The target was an ester cyclase from Pseudomonadaceae, possibly a single domain of the protein. Its site lay across several strands and the neighboring loops and helices, where nonpolar side chains sat among charged and polar ones.

Target sequence: MSADGRKKRVCNHIDLSWNKGRLALSEQMQSKYFAYKGSFIGQPLNSAGFAELVRNVRTAMPDLEVVVDECICEGHKVVTSSTVMGTLATPLFGYSVADKILAIAVMSVWTLNPAGDIEEIHTLIDLEGVHQQLGIETPLSMLLSPA

The starting design was a 94-residue helical minibinder: GKAESLLSLAKLSEKKEKRIEELVEEVKREGVSEAGVALFEDLMEKFLRQMVARAKRIIEEAEDPDSEEFVEKLEKWMEEFFAKMVEQAREAVQ

Structure prediction before any mutation:
Amino acid sequence: MSADGRKKRVCNHIDLSWNKGRLALSEQMQSKYFAYKGSFIGQPLNSAGFAELVRNVRTAMPDLEVVVDECICEGHKVVTSSTVMGTLATPLFGYSVADKILAIAVMSVWTLNPAGDIEEIHTLIDLEGVHQQLGIETPLSMLLSPA
Amino acid sequence: GKAESLLSLAKLSEKKEKRIEELVEEVKREGVSEAGVALFEDLMEKFLRQMVARAKRIIEEAEDPDSEEFVEKLEKWMEEFFAKMVEQAREAVQ
Repeated sequence: MSADGRKKRVCNHIDLSWNKGRLALSEQMQSKYFAYKGSFIGQPLNSAGFAELVRNVRTAMPDLEVVVDECICEGHKVVTSSTVMGTLATPLFGYSVADKILAIAVMSVWTLNPAGDIEEIHTLIDLEGVHQQLGIETPLSMLLSPA
Repeated sequence: GKAESLLSLAKLSEKKEKRIEELVEEVKREGVSEAGVALFEDLMEKFLRQMVARAKRIIEEAEDPDSEEFVEKLEKWMEEFFAKMVEQAREAVQ
């Protein structure tokens, strides 16, 4: 599989899972050893756990859309810089601020095996940005507030 | 089929980028800290990207995207979304 092929596979996975909710199809792109890791997750998720995460987020933001801003391939690794966009319709992860717009910066490192199946996604979310967009005070946001 | 609505989107997007520059100066004059101004600008840029992406999807799914009625509704939606963006970003930096 070419570098362009790996990039396309990653973007297709994002589209099938996050944008379309076709989780049976996106699972076919994952290896049996698939792990989803995130800075916001205590333990890695297997395929079933990732599907549940996607369902939960899509339910809280029915207008969810992920836009890939940049996609870089080096060897069997793909890096995506993406924006996760939507409007909160119901509480999500303890955030209960209805009608707030979210445009969340996300960076992910994808590991593909020789067969081209996705073995790992490691995602970092700009969580401070989420708090700022929702108007939630944090130690850092208190330093940035107008005096 | 979609040329008129896509042109309208491009023109309105460019206009809103310039409006954001004006709003940044307004926020500065209101006494928002340098860090708060940077946050406001960052939020507005992110939200504008969301507006444009959503507008493109609305155009893609439309039955008659070049009709005068559709273009007018799209522009109204974009103005309303932009107003919400401004309100939310201002609240975030207070």

Each variant was made from, and compared with, the best binder so far, called the parent sequence. Nothing was assayed, and all structures and effects on binding were computed.

## Variant 1: A35P

A35, in the binder's second helix, only grazed target L144. With proline there, predicted binding was about the same, and the change was not kept. P35 rested against target P146, a contact that apparently added little.

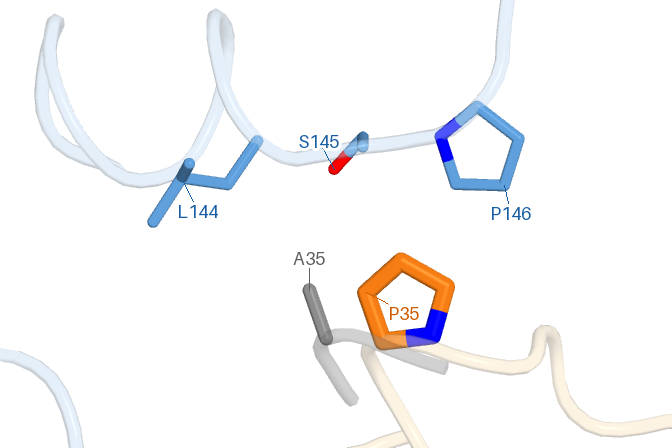
A35P is shown near target L144, S145 and P146, with the old side chain gray, the new one orange and target residues blue. Only one of the repeated predictions is pictured each time, with dashes for its possible hydrogen bonds; only those that persist from model to model count as bonds in the text.

## Variant 2: R49A

Further along helix 2, R49 formed a salt bridge with target D69 and a hydrogen bond to target T83. Alanine left predicted affinity essentially unchanged, and arginine stayed. Both interactions disappeared, suggesting that they had barely repaid the cost of stripping water from their polar groups.

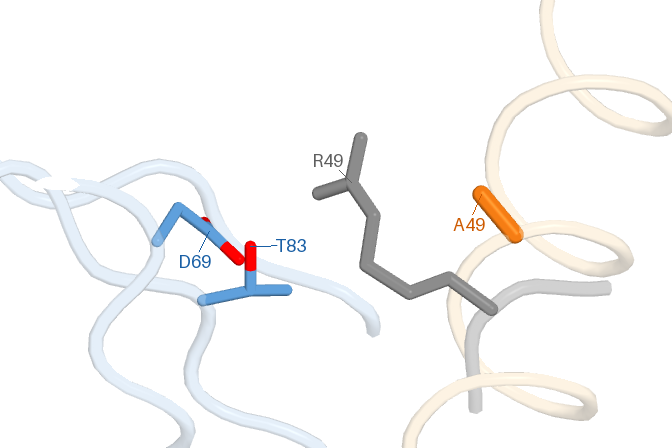
R49A is shown with target D69 and T83.

## Variant 3: Q94V

The binder's last residue, Q94, had no lasting contact with the target. The modelled interaction held steady with valine, which likewise found no partner and was not adopted.

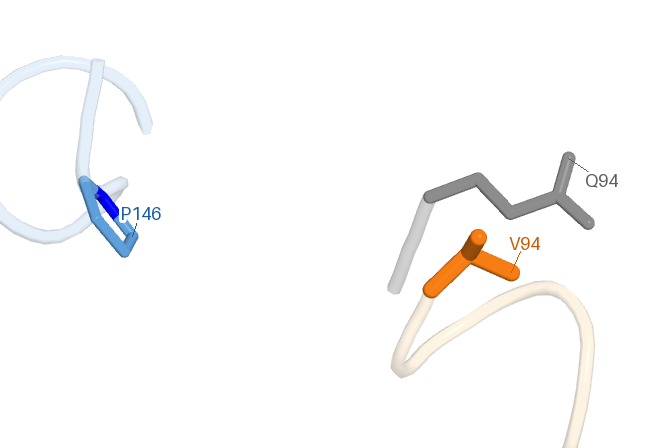
Q94V is shown near target P146.

## Variant 4: F47R

F47, in helix 2, lay against target I101, A103 and Q133. The arginine variant was predicted to bind worse and was dropped. It could not be placed reliably on the target, but a charge probably suited the nonpolar I101 and A103 poorly.

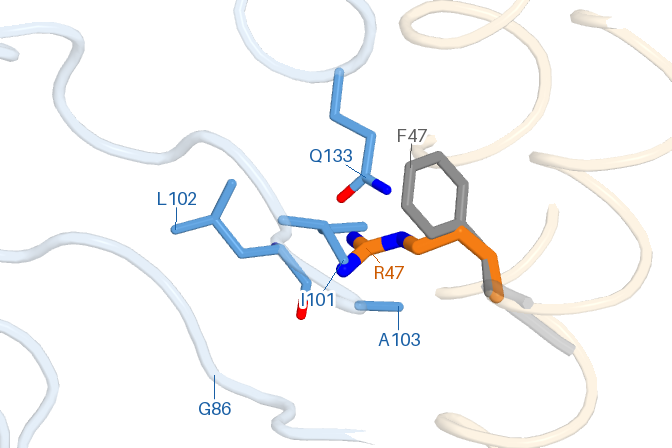
F47R is overlaid on the parent's pose, with target I101, A103 and Q133 among the residues drawn.

## Variant 5: Q50F

Q50, also in helix 2, leaned on target M85. Phenylalanine made predicted binding much stronger, and this variant became the parent sequence.

The ring covered target D63, E65, M85, G86 and I101. Elsewhere, binder A53 met target E65, binder K84 gained a salt bridge with target D99, and binder R57 approached the like charge of target K20. Binder F47 lost target Q133, and binder R54 lost its hydrogen bond to the backbone of target D63. Burying a broad nonpolar face against the strands probably outweighed these costs.

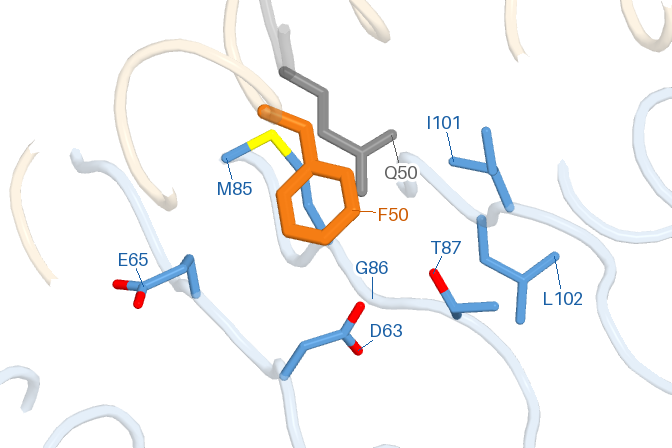
Q50F is shown with target residues including D63, E65, M85, G86 and I101.

## Variant 6: A89V

A89, in the binder's third helix, made no persistent target contact. Predicted affinity hardly moved with valine, so alanine remained. The larger side chain still did not engage the target.

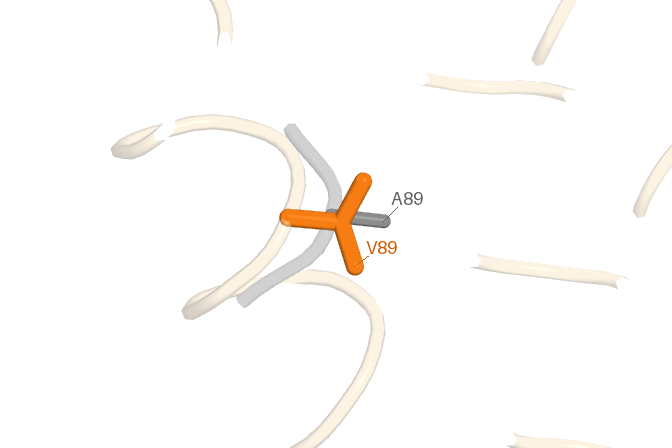
A89V is shown with no target residue close enough to draw.

## Variant 7: F50M

Methionine replaced the binder ring that spanned target D63, E65, M85, G86 and I101. Predicted affinity fell sharply, and F50 was retained.

Of those partners, M50 kept only M85 and I101. Binder A53 lost target E65, and binder K84 lost its packing and backbone hydrogen bond with target D99, although binder R54 regained its bond to the target D63 backbone. Hydrophobicity alone seemed insufficient without the ring's breadth and rigidity.

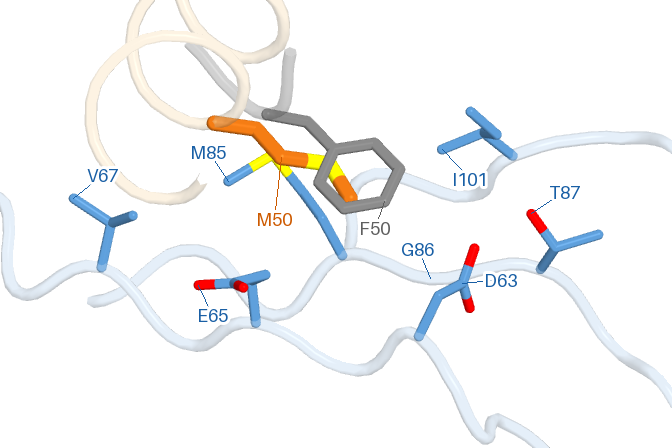
F50M is shown with target residues including D63, E65, M85 and I101.

## Variant 8: K84Y

K84, in helix 3, touched target D99 and I101, forming both a salt bridge and a backbone hydrogen bond with D99. The modelled interaction got weaker with tyrosine, and lysine stayed. Y84 preserved the hydrogen bond and the I101 contact, while binder K46 reached target T83. Losing the charge pairing and packing with D99 was the likely cost.

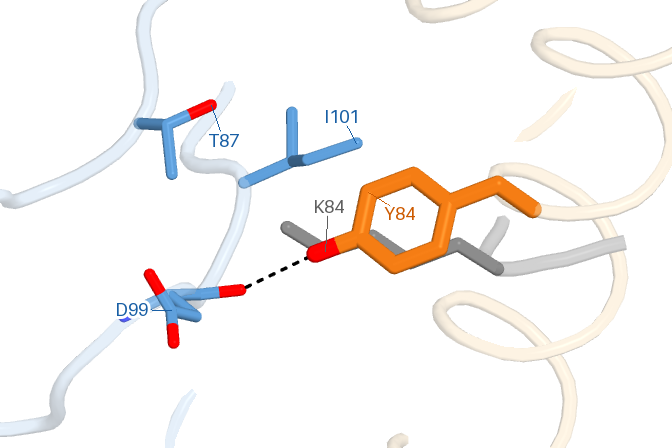
K84Y is shown with target T87, D99 and I101.

## Variant 9: F50M/K84R

This pair altered both the binder ring over target M85 and the lysine paired with target D99. Predicted binding was much weaker, and neither change was kept.

M50 touched target M85, G86 and I101, while R84 held only the hydrogen bond to the D99 backbone. Binder R54 gained a salt bridge and backbone hydrogen bond with target D63. Binder R57 lost a salt bridge with target D15 and its proximity to target K20. Since F50M alone had been very costly, arginine's own effect remained unclear.

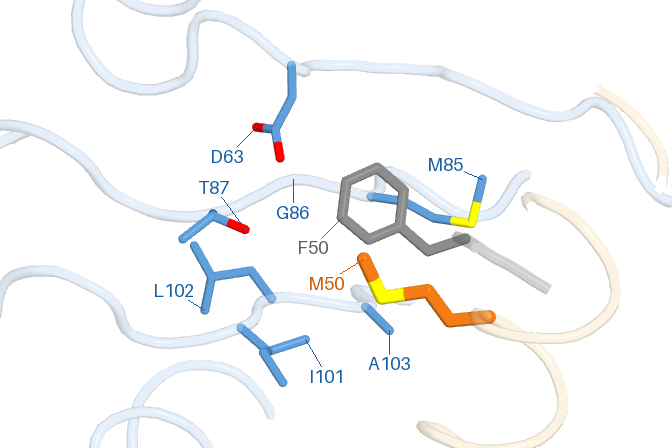
F50M is shown with target residues including M85, G86 and I101.

## Variant 10: Q88M

Q88, in helix 3, lay against target K100 and I101 and hydrogen-bonded to the I101 backbone. With methionine, predicted affinity decreased greatly, and the change was discarded. No dependable binding geometry emerged. Methionine is similar in size but lacks the amide, which suggested that the hydrogen bond mattered.

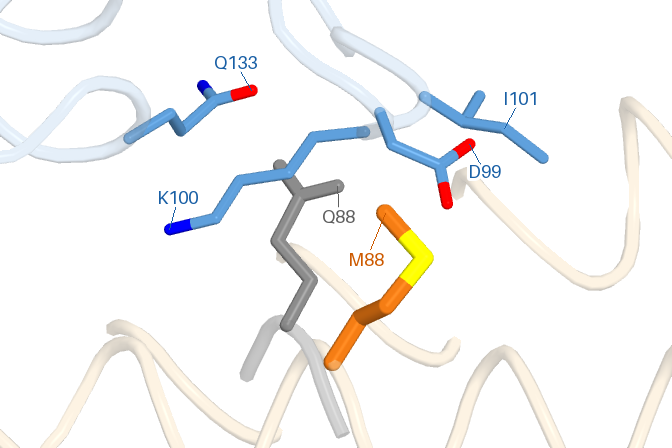
Q88M is shown with target D99, K100, I101 and Q133.

## Variant 11: F47D/F50H

Binder F47 covered target I101 and A103, beside F50 on the patch around target M85. The double variant was predicted to bind far worse and was set aside. Its position on the target was uncertain. A charge and a polar ring were probably costly to bury, though their effects could not be separated.

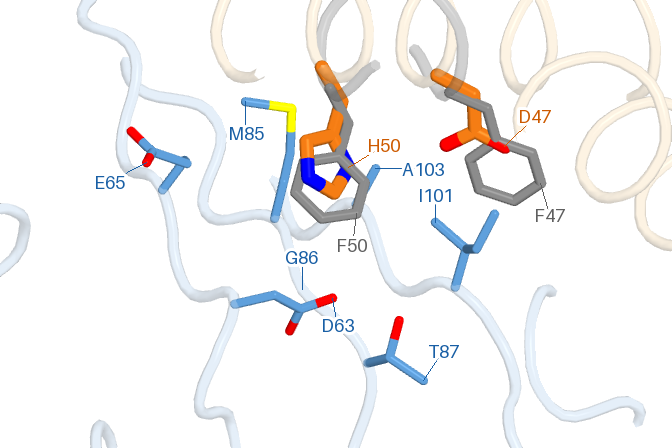
F47D/F50H is shown with target residues including E65, M85, I101 and A103.

## Variant 12: F47G

Glycine removed the binder side chain resting on target I101 and A103. Predicted affinity fell, so F47 remained. G47 only brushed target M85, and binder F50 lost target I101, although binder K46 gained target T83. F47 thus appeared both to cover nonpolar surface and to support the neighboring ring. Glycine may also have loosened the helix.

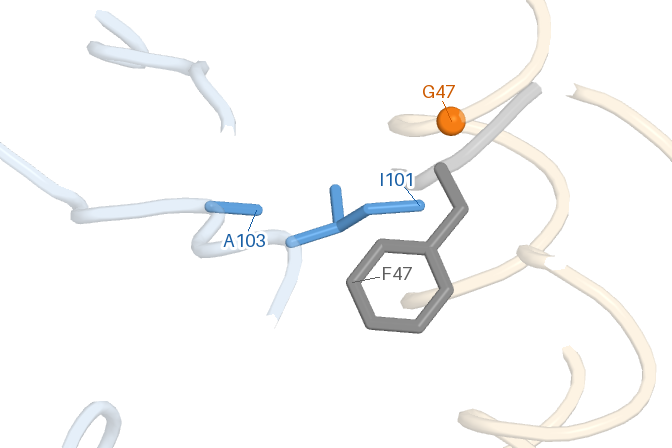
F47G is shown with target I101 and A103.

## Variant 13: M85A/A92L

In helix 3, the binder's own M85 lightly touched target I101, and A92 just reached target Q132. Together the changes made the modelled interaction stronger, and both entered the parent sequence. A85 remained marginal to I101, whereas L92 settled against target Q133. Leucine's longer reach was a plausible explanation, but neither change was tested alone.

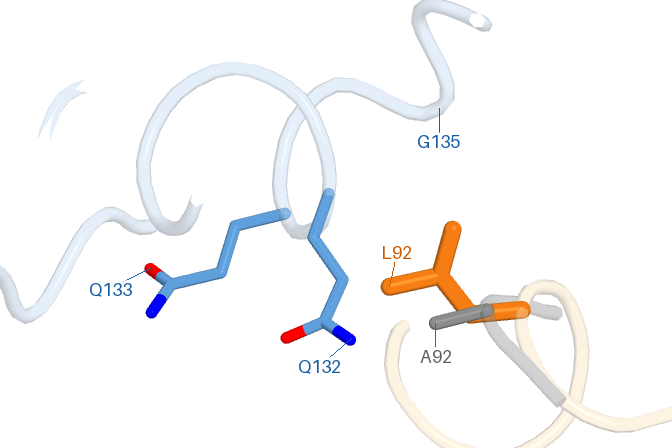
A92L is shown with target Q132, Q133 and G135.

## Variant 14: F81Y

F81, in helix 3, pressed against target I101. Predicted binding was weaker with tyrosine, and phenylalanine was kept. Y81 still touched I101, but binder F50 no longer did. The added hydroxyl may have disturbed the cluster of rings around that target residue.

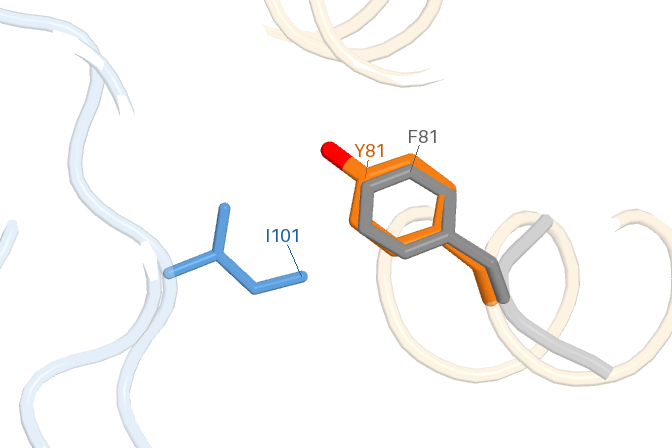
F81Y is shown with target I101.

## Variant 15: A53V

A53, about a helical turn from F50, contacted target E65. Predicted affinity rose with valine, which was carried forward. V53 retained E65 and also reached target V67 and M85, while binder Q88 gained a hydrogen bond to the backbone of target Q133. The branched side chain probably filled spare room over the nonpolar part of the strands.

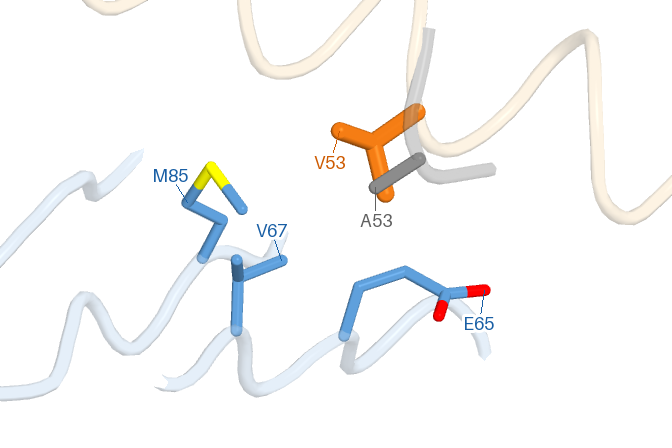
A53V is shown with target E65, V67 and M85.

## Variant 16: E91K

E91, in helix 3, formed a salt bridge with target K100. Reversing its charge made little difference to predicted binding, and the parent sequence stood. K91 had no stable target contact. The original pair may have contributed little, and lysine could presumably turn away into water.

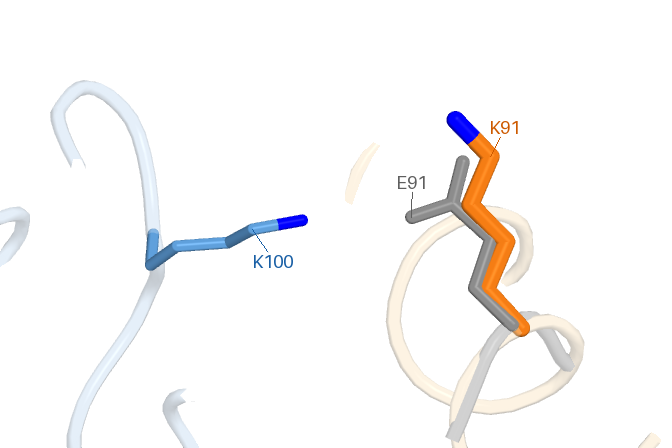
E91K is shown with target K100.

## The final design

The best design carried Q50F/A53V/M85A/A92L. It was predicted to bind far better than the starting design, with a confidently modelled interface.

Final sequence: GKAESLLSLAKLSEKKEKRIEELVEEVKREGVSEAGVALFEDLMEKFLRFMVVRAKRIIEEAEDPDSEEFVEKLEKWMEEFFAKAVEQARELVQ

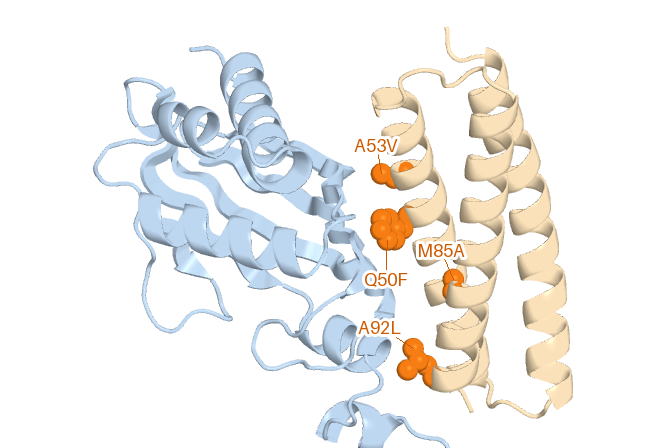
The final complex is shown with the target pale blue, the binder pale orange and side chains that differ from the start as orange spheres.

The predictions favored a binder that covered target M85, I101 and A103 with closely fitted nonpolar groups: phenylalanines at 47, 50 and 81, and valine at 53 extending the cover to target V67. Beside this core, they favored glutamine at 88, bonded to the target backbone, and lysine at 84, paired with target D99. Leucine at 92, against target Q132 and Q133, was favored together with alanine at 85.

The changes to avoid, by these predictions, were arginine or glycine at 47, methionine or glutamine at 50, the F47D/F50H pair, tyrosine at 81 or 84, and methionine at 88. The salt bridges from binder R49 and E91 could each be given up with little predicted cost.